Biochemist: The target is an HTH HARE-type domain-containing protein: MLVKGQYMTWNRQKSDLEAMMVKVLKKKKKALSLGEVVSAIQKMEPAAFSGKTPTNSLYSIVYRREKRRVENGKQPLFSIEKERNAALYSLNPKCKEIP

The starting nanobody is: EVQLVESGGGLVQAGGSLRLSCAASGFSIDRARMDWYRQAPGKQRVVVASINVFGAPTYSNSVKGRFTISRDNAKNTVYLQMNSLKPEDTAVYYCAAEALVGSGTHMESYWGQGTQVTVSS

Backbone model:
Amino acid sequence: MLVKGQYMTWNRQKSDLEAMMVKVLKKKKKALSLGEVVSAIQKMEPAAFSGKTPTNSLYSIVYRREKRRVENGKQPLFSIEKERNAALYSLNPKCKEIP
Amino acid sequence: EVQLVESGGGLVQAGGSLRLSCAASGFSIDRARMDWYRQAPGKQRVVVASINVFGAPTYSNSVKGRFTISRDNAKNTVYLQMNSLKPEDTAVYYCAAEALVGSGTHMESYWGQGTQVTVSS
């Protein structure tokens, strides 16, 4: 069914990017810039990003989902810290739901 | 141009309450970590409450259970509700921000000028 196929494709795309970010941060065991995360995701899945602004795409997905998690009383998956002027992303140690 | 303007400080009796406000302009607080710091006379400036970019709050042990940080994204304003105030809470309270810029790749730091809170015995 077209509707079923579109739904399955949409879910896989969204889950893959955020899940890939978690996977990247688990492997590196350190904070990374969003550009470094994008580069690592692209190395694993060269077609992971469809547009010309993969950093914006990843940021928008993560921001929206994290805001929703916190609104629903859950811990965010990621922490953001400043180092010099860079925003560095790491896994949130308070989140018990990181697989 | 970015500004953080604190208000709501003053003199209060021990056991009383105050609500501090931090009005932000020039950036969106829902894309920033917002912090309340305080500096007592002769001491270092320390963080007492934070609300991260995603809206999750944290508190220092000295204020946990008595202070509540919150934000109103429509007014672009952060609040610190301070209950059960003690003379030890006497300090200048500062609002600070770590704002995401460049589509989440960079952060810029901003500070308010502070508001005095004095808790008398």

Structural biologist: All structures and changes in binding discussed here are computed predictions, not laboratory measurements.

Biochemist: Numbering each chain sequentially, what does M107V in the binder's CDR3 do?

Structural biologist: Predicted affinity is essentially unchanged, so the starting design remains the incumbent. Met107 rests against target Ile80, Lys82 and Ala87. The shorter valine gives up Ile80 but keeps the rest, along with a backbone hydrogen bond to target Asn85. Binder Arg33 also loses its salt bridge to target Glu81, at no evident cost.

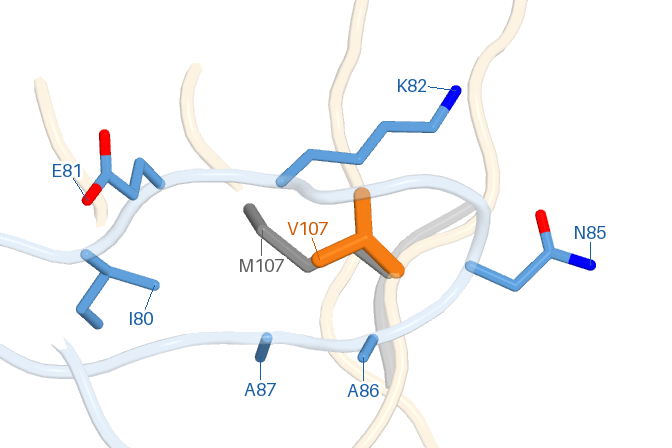
M107V is shown with the old side chain gray, the new one orange and target residues, including Ile80, Lys82 and Ala87, blue. Only one of the repeated predictions is pictured each time, with dashes for its possible hydrogen bonds; a bond that most other predictions lack is treated as absent in the text.

Biochemist: What about G55T, in CDR2?

Structural biologist: It is predicted to impair binding severely. Gly55 only grazes target Val70, and the threonine candidate cannot be placed reliably on the target. The loop may need a backbone shape that glycine adopts more easily, though that is an inference.

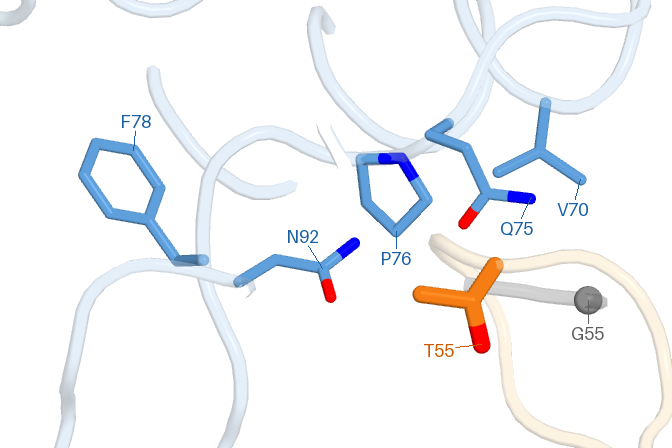
G55T is overlaid on the earlier design's pose, near target Val70, Gln75 and Pro76.

Biochemist: How does L100Y in CDR3 fare?

Structural biologist: Predicted affinity decreases sharply. Leu100 makes nonpolar contact with target Tyr59 and Ile80, whereas tyrosine yields no trustworthy model of the complex. Its larger, stiffer side chain may not fit there.

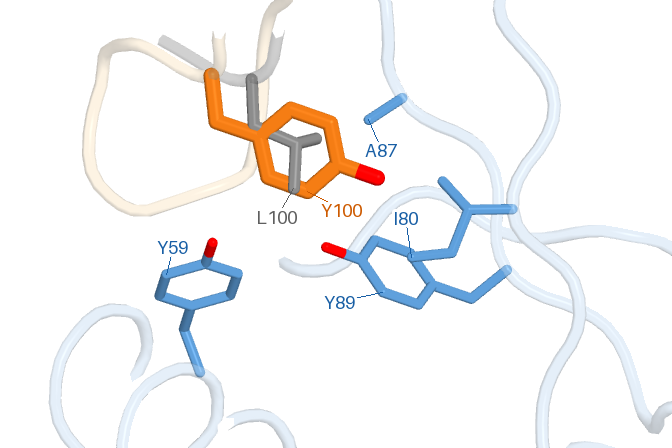
L100Y appears with target Tyr59, Ile80, Ala87 and Tyr89.

Biochemist: And F54R, in CDR2?

Structural biologist: That candidate underperforms badly in silico. The Phe54 ring lies against target Tyr63, Glu66, Pro76 and Ile80. With arginine, the binding arrangement is too uncertain to describe. A flexible, charged side chain is probably a poor substitute on this largely nonpolar patch, even with a glutamate nearby.

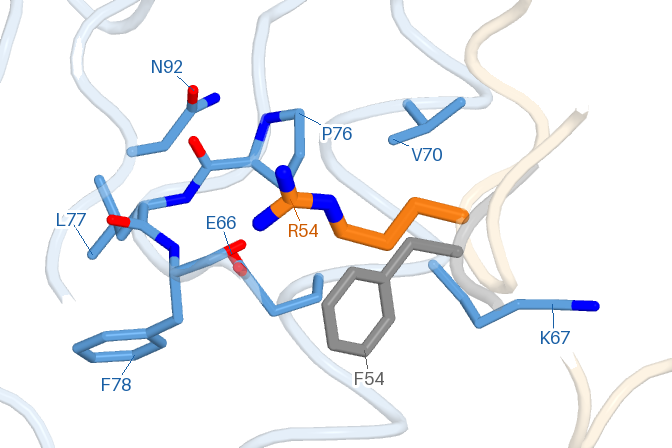
F54R is superimposed on the earlier design's pose, near target Glu66, Val70 and Pro76.

Biochemist: What happens with A56L in the same loop?

Structural biologist: It is predicted to boost binding, and this candidate becomes the incumbent. Ala56 contacts target Val70, on a helix. Leucine keeps that contact and also reaches target Pro76, in a loop, so it plausibly buries more hydrophobic surface.

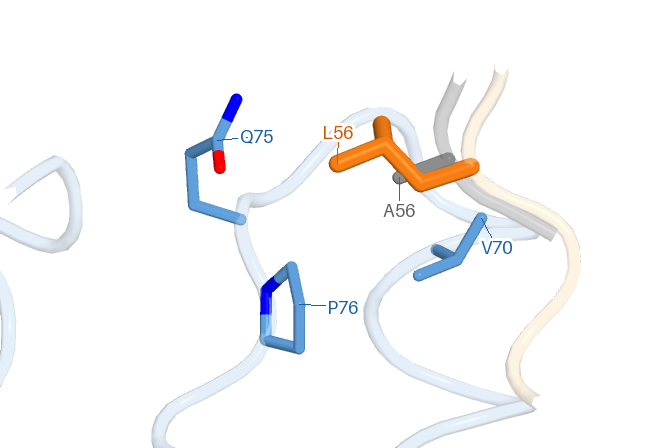
A56L is shown beside target Val70, Gln75 and Pro76.

Biochemist: With Leu56 in place, what does E98D in CDR3 do?

Structural biologist: Predicted affinity increases, so Asp98 is carried forward too. Glu98 forms a salt bridge with target Lys82, while aspartate, with the same charge on a shorter chain, only brushes that lysine. The contacts do not explain the gain.

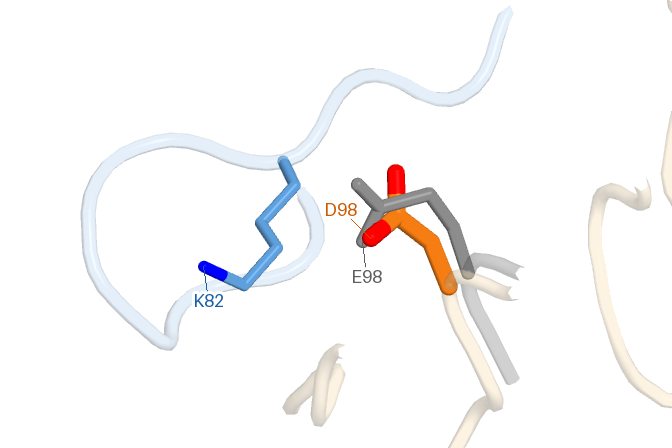
E98D is drawn with target Lys82.

Biochemist: How about H106R, further along CDR3?

Structural biologist: It performs on a par with the incumbent in silico and is not adopted. Histidine and arginine both lean on target Asn85. Elsewhere, binder Asp30 gains a hydrogen bond to target Tyr63 and a salt bridge to target Lys67, and binder Arg31 gains a hydrogen bond to target Tyr59. These extra polar contacts bring no clear advantage.

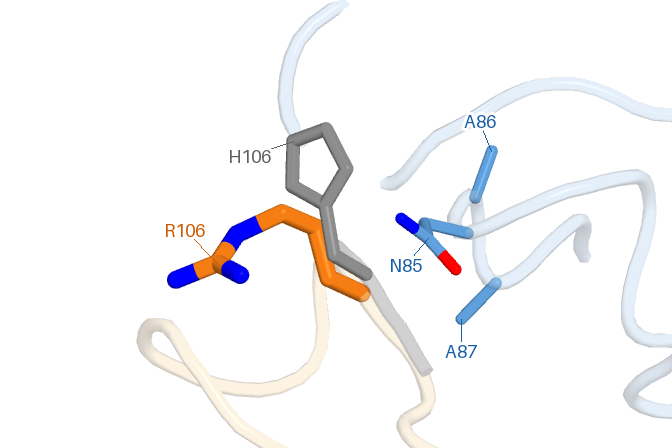
H106R appears beside target Asn85, Ala86 and Ala87.

Biochemist: What is the result for L100W in CDR3?

Structural biologist: It is predicted to diminish binding greatly. In the incumbent, Leu100 sits against target Tyr59. Tryptophan contacts both Tyr59 and target Ile80, but binder Met107 loses its own contact with Ile80. A salt bridge between binder Asp30 and target Lys67 appears without rescuing the candidate. Together with the tyrosine result, this suggests that large rings crowd the site.

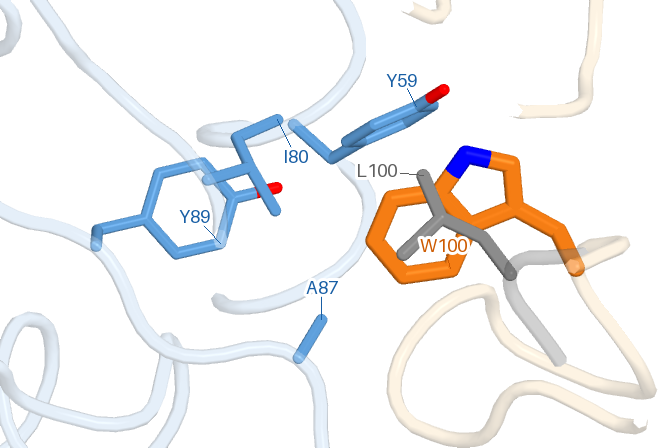
L100W is shown among target Tyr59, Ile80, Ala87 and Tyr89.

Biochemist: And L56A, in CDR2?

Structural biologist: Predicted affinity decreases, so leucine stays. Alanine still meets target Val70 but no longer reaches Pro76. This reversal supports the value of the longer side chain, now with Asp98 present in the binder.

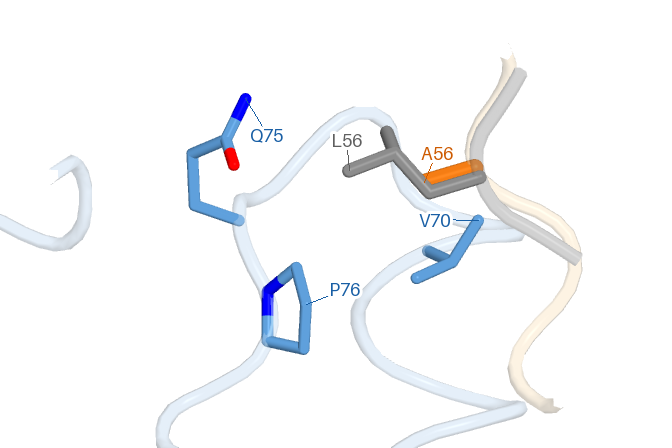
L56A is drawn with target Val70, Gln75 and Pro76.

Biochemist: What does S103G do in CDR3?

Structural biologist: Predicted binding holds steady, and the incumbent stands. Ser103 nestles against target Thr55 and Asn56 and hydrogen-bonds to the latter. Glycine only skims those residues and target Leu34 and Tyr59, so the serine's contacts appear dispensable.

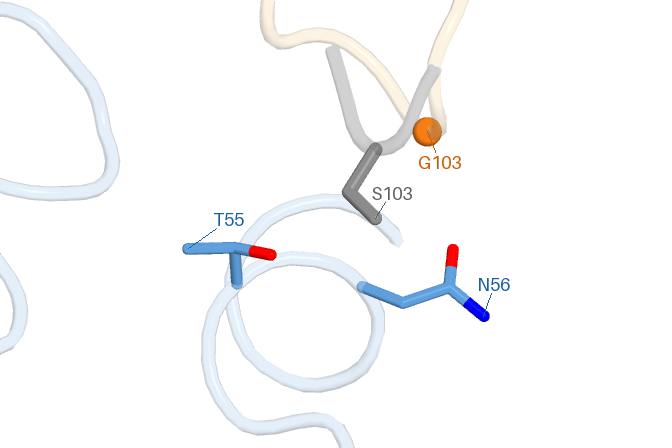
S103G appears next to target Thr55 and Asn56.

Biochemist: And S103D at the same position?

Structural biologist: It roughly ties with the incumbent in silico, so serine is retained. Aspartate preserves the packing against target Thr55 and Asn56 but lacks the hydrogen bond. Neither that loss nor the added charge seems to matter much.

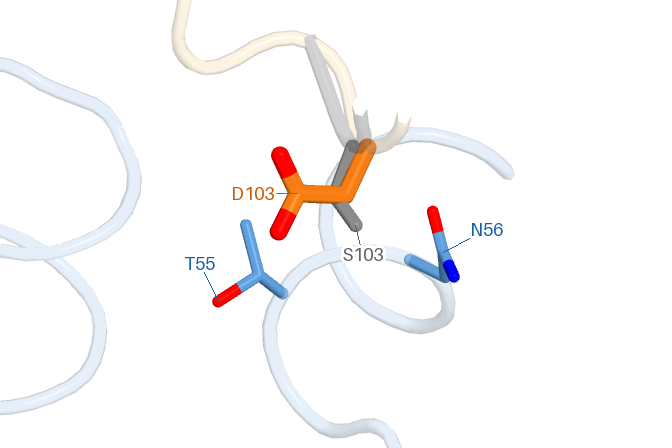
S103D is shown with target Thr55 and Asn56.

Biochemist: How does the CDR3 replacement S109D turn out?

Structural biologist: It is predicted to impair binding. Ser109 makes only marginal contact with target Lys82 in the incumbent. Asp109 forms a salt bridge with that lysine, as does binder Asp98, while binder Arg33 loses its bridge to target Glu81. That loss, or the cost of gathering negative charges around the same lysine, may outweigh the new pairings.

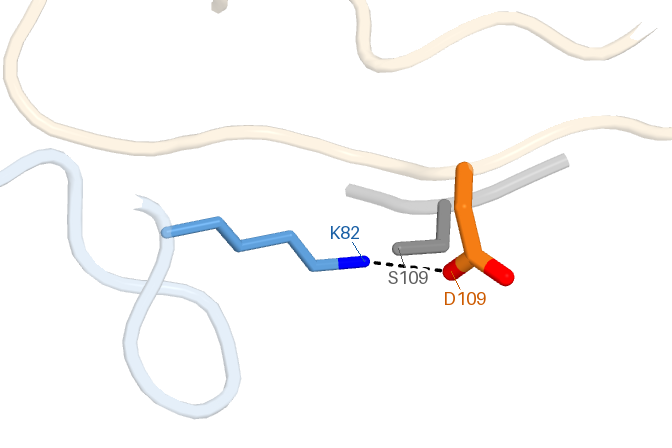
S109D is drawn beside target Lys82.

Biochemist: What about L100S, in that loop too?

Structural biologist: This candidate underperforms in silico, though less drastically than the aromatic ones. Serine scarcely reaches target Tyr59, where leucine makes good contact, and new packing of binder Arg31 against target Tyr63 does not compensate. Position 100 seems to suit a medium-sized hydrophobic residue, with serine too small or polar and the rings too bulky.

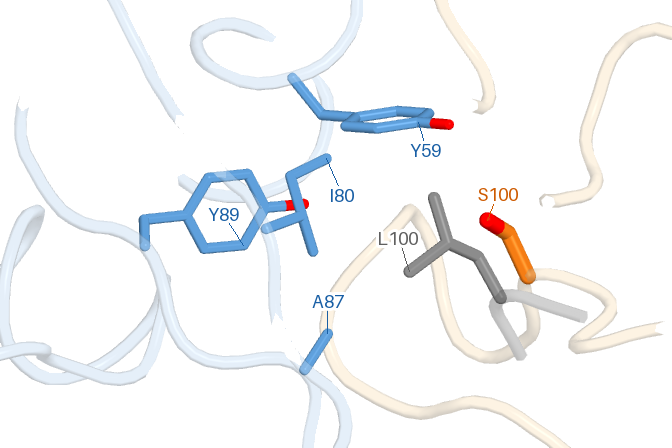
L100S appears with target Tyr59, Ile80, Ala87 and Tyr89.

Biochemist: Back in CDR2, what does L56G do?

Structural biologist: Predicted affinity decreases steeply. Leucine's packing against target Val70 and Pro76 dwindles to a faint touch on Val70. The order of leucine, then alanine, then glycine follows the nonpolar surface each offers, and glycine may also loosen the loop.

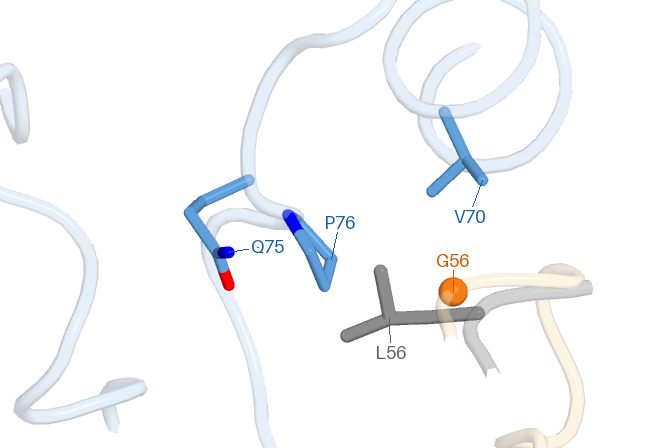
L56G is shown near target Val70, Gln75 and Pro76.

Biochemist: How does D30S in CDR1 compare?

Structural biologist: There is little change in predicted binding, and the incumbent is kept. Asp30 has a backbone hydrogen bond to target Tyr63, whereas serine just brushes that residue. Neither the bond nor the negative charge looks essential.

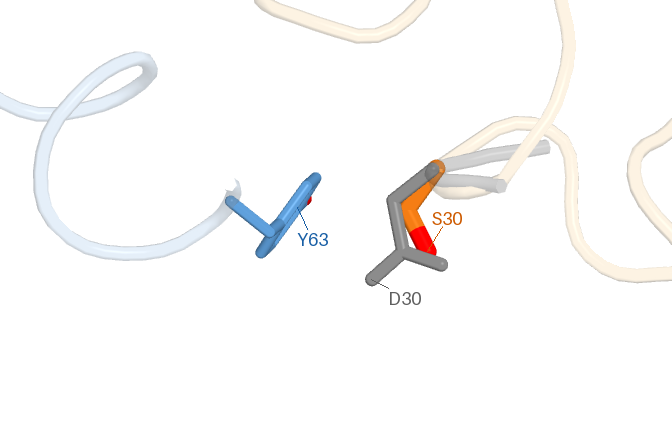
D30S is drawn with target Tyr63.

Biochemist: And N52Y, in CDR2?

Structural biologist: That replacement is predicted to diminish binding by a wide margin. Asn52 lightly touches target Pro76, and tyrosine makes only glancing contact with target Ile80 and Glu81. Meanwhile, target Tyr63 loses its packing with binder Val53 and its backbone hydrogen bond with binder Asp30. Asp30 pairs with target Lys67 instead, and binder Arg31 settles against Tyr63. The bulky ring may be disturbing how the neighboring loops sit.

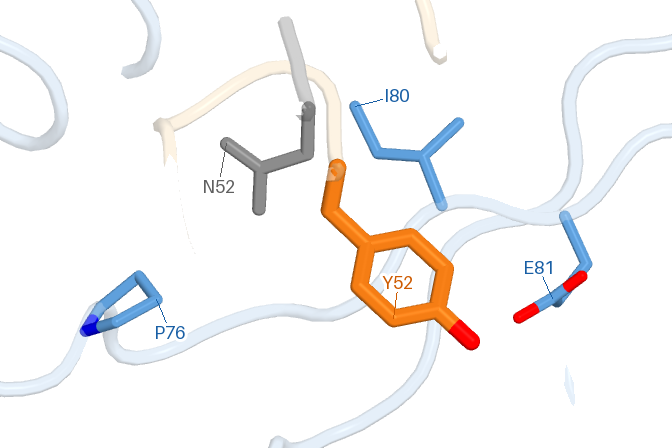
N52Y appears beside target Pro76, Ile80 and Glu81.

Biochemist: What comes of G104I in CDR3?

Structural biologist: Predicted affinity stays about level, so it is not carried forward. Gly104 makes a backbone hydrogen bond to target Tyr89. Isoleucine trades this for packing against target Thr55 and Tyr59, and binder Ser103 stops packing against target Asn56. The gains and losses may cancel.

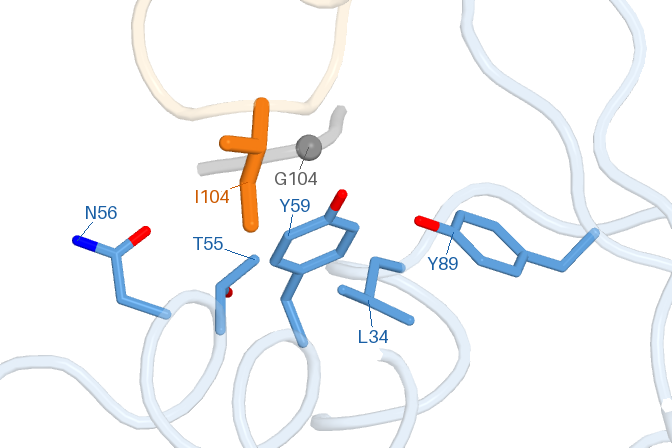
G104I is shown with target Leu34, Thr55, Asn56, Tyr59 and Tyr89.

Biochemist: And G104P at that position?

Structural biologist: It outperforms the incumbent in silico and takes its place. Proline keeps glycine's backbone hydrogen bond to target Tyr89 while fitting against target Leu34, Thr55, Asn56 and Tyr59. Binder Thr105 also gains contact with Leu34, although binder Asp30 loses its backbone bond to target Tyr63 and binder Ser103 its packing on Asn56. Unlike isoleucine, proline adds packing without sacrificing the Tyr89 bond, which may explain the difference. Its ring could also steady the loop.

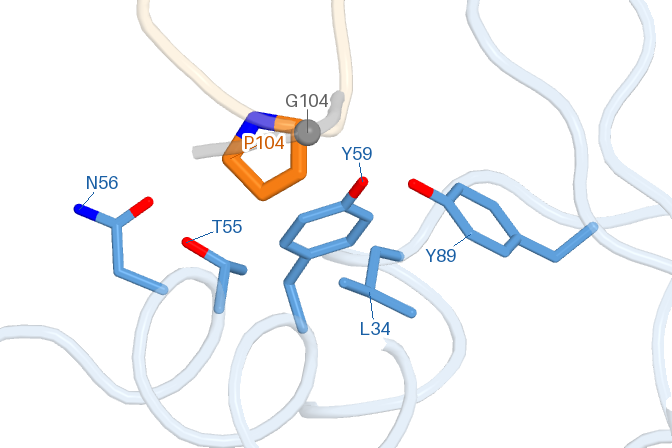
G104P is shown with target Leu34, Thr55, Asn56, Tyr59 and Tyr89.

Biochemist: Which candidate ranks highest overall?

Structural biologist: The one combining A56L, E98D and G104P, which far outperforms the starting design in silico and has a confidently modelled interface.

Its sequence is: EVQLVESGGGLVQAGGSLRLSCAASGFSIDRARMDWYRQAPGKQRVVVASINVFGLPTYSNSVKGRFTISRDNAKNTVYLQMNSLKPEDTAVYYCAADALVGSPTHMESYWGQGTQVTVSS

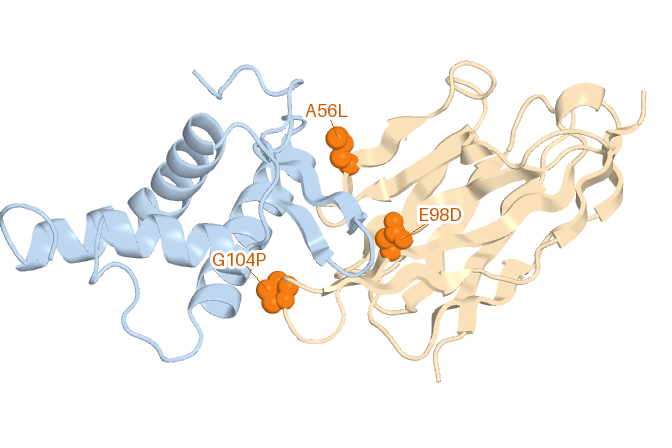
The whole final complex is shown with the target pale blue, the binder pale orange and the side chains that differ from the start as orange spheres.

Biochemist: So what does this target want from a binder?

Structural biologist: The predictions favor well-fitted hydrophobic side chains in CDR2 and CDR3. In CDR2, that means aromatic Phe54 against target Tyr63, Pro76 and Ile80, with Val53 alongside, and Leu56 spanning target Val70 and Pro76. In CDR3, it means medium-sized Leu100 on target Tyr59 and compact Pro104 against the target's helices. Binder Thr105 and Met107 add backbone hydrogen bonds to target Ala87 and Asn85, respectively.

Around the target's charged strand, the favored design pairs binder Arg33 with target Glu81, and places the binder's short Asp98 and neutral Ser109 by target Lys82. Extra salt bridges are no guarantee of higher predicted affinity. Binder positions 30, 103, 106 and 107 tolerate the replacements examined, without benefit.

The predictions argue against tyrosine at binder position 52, arginine at 54, threonine in place of Gly55, a smaller residue at 56, either large rings or serine at 100, and aspartate at 109.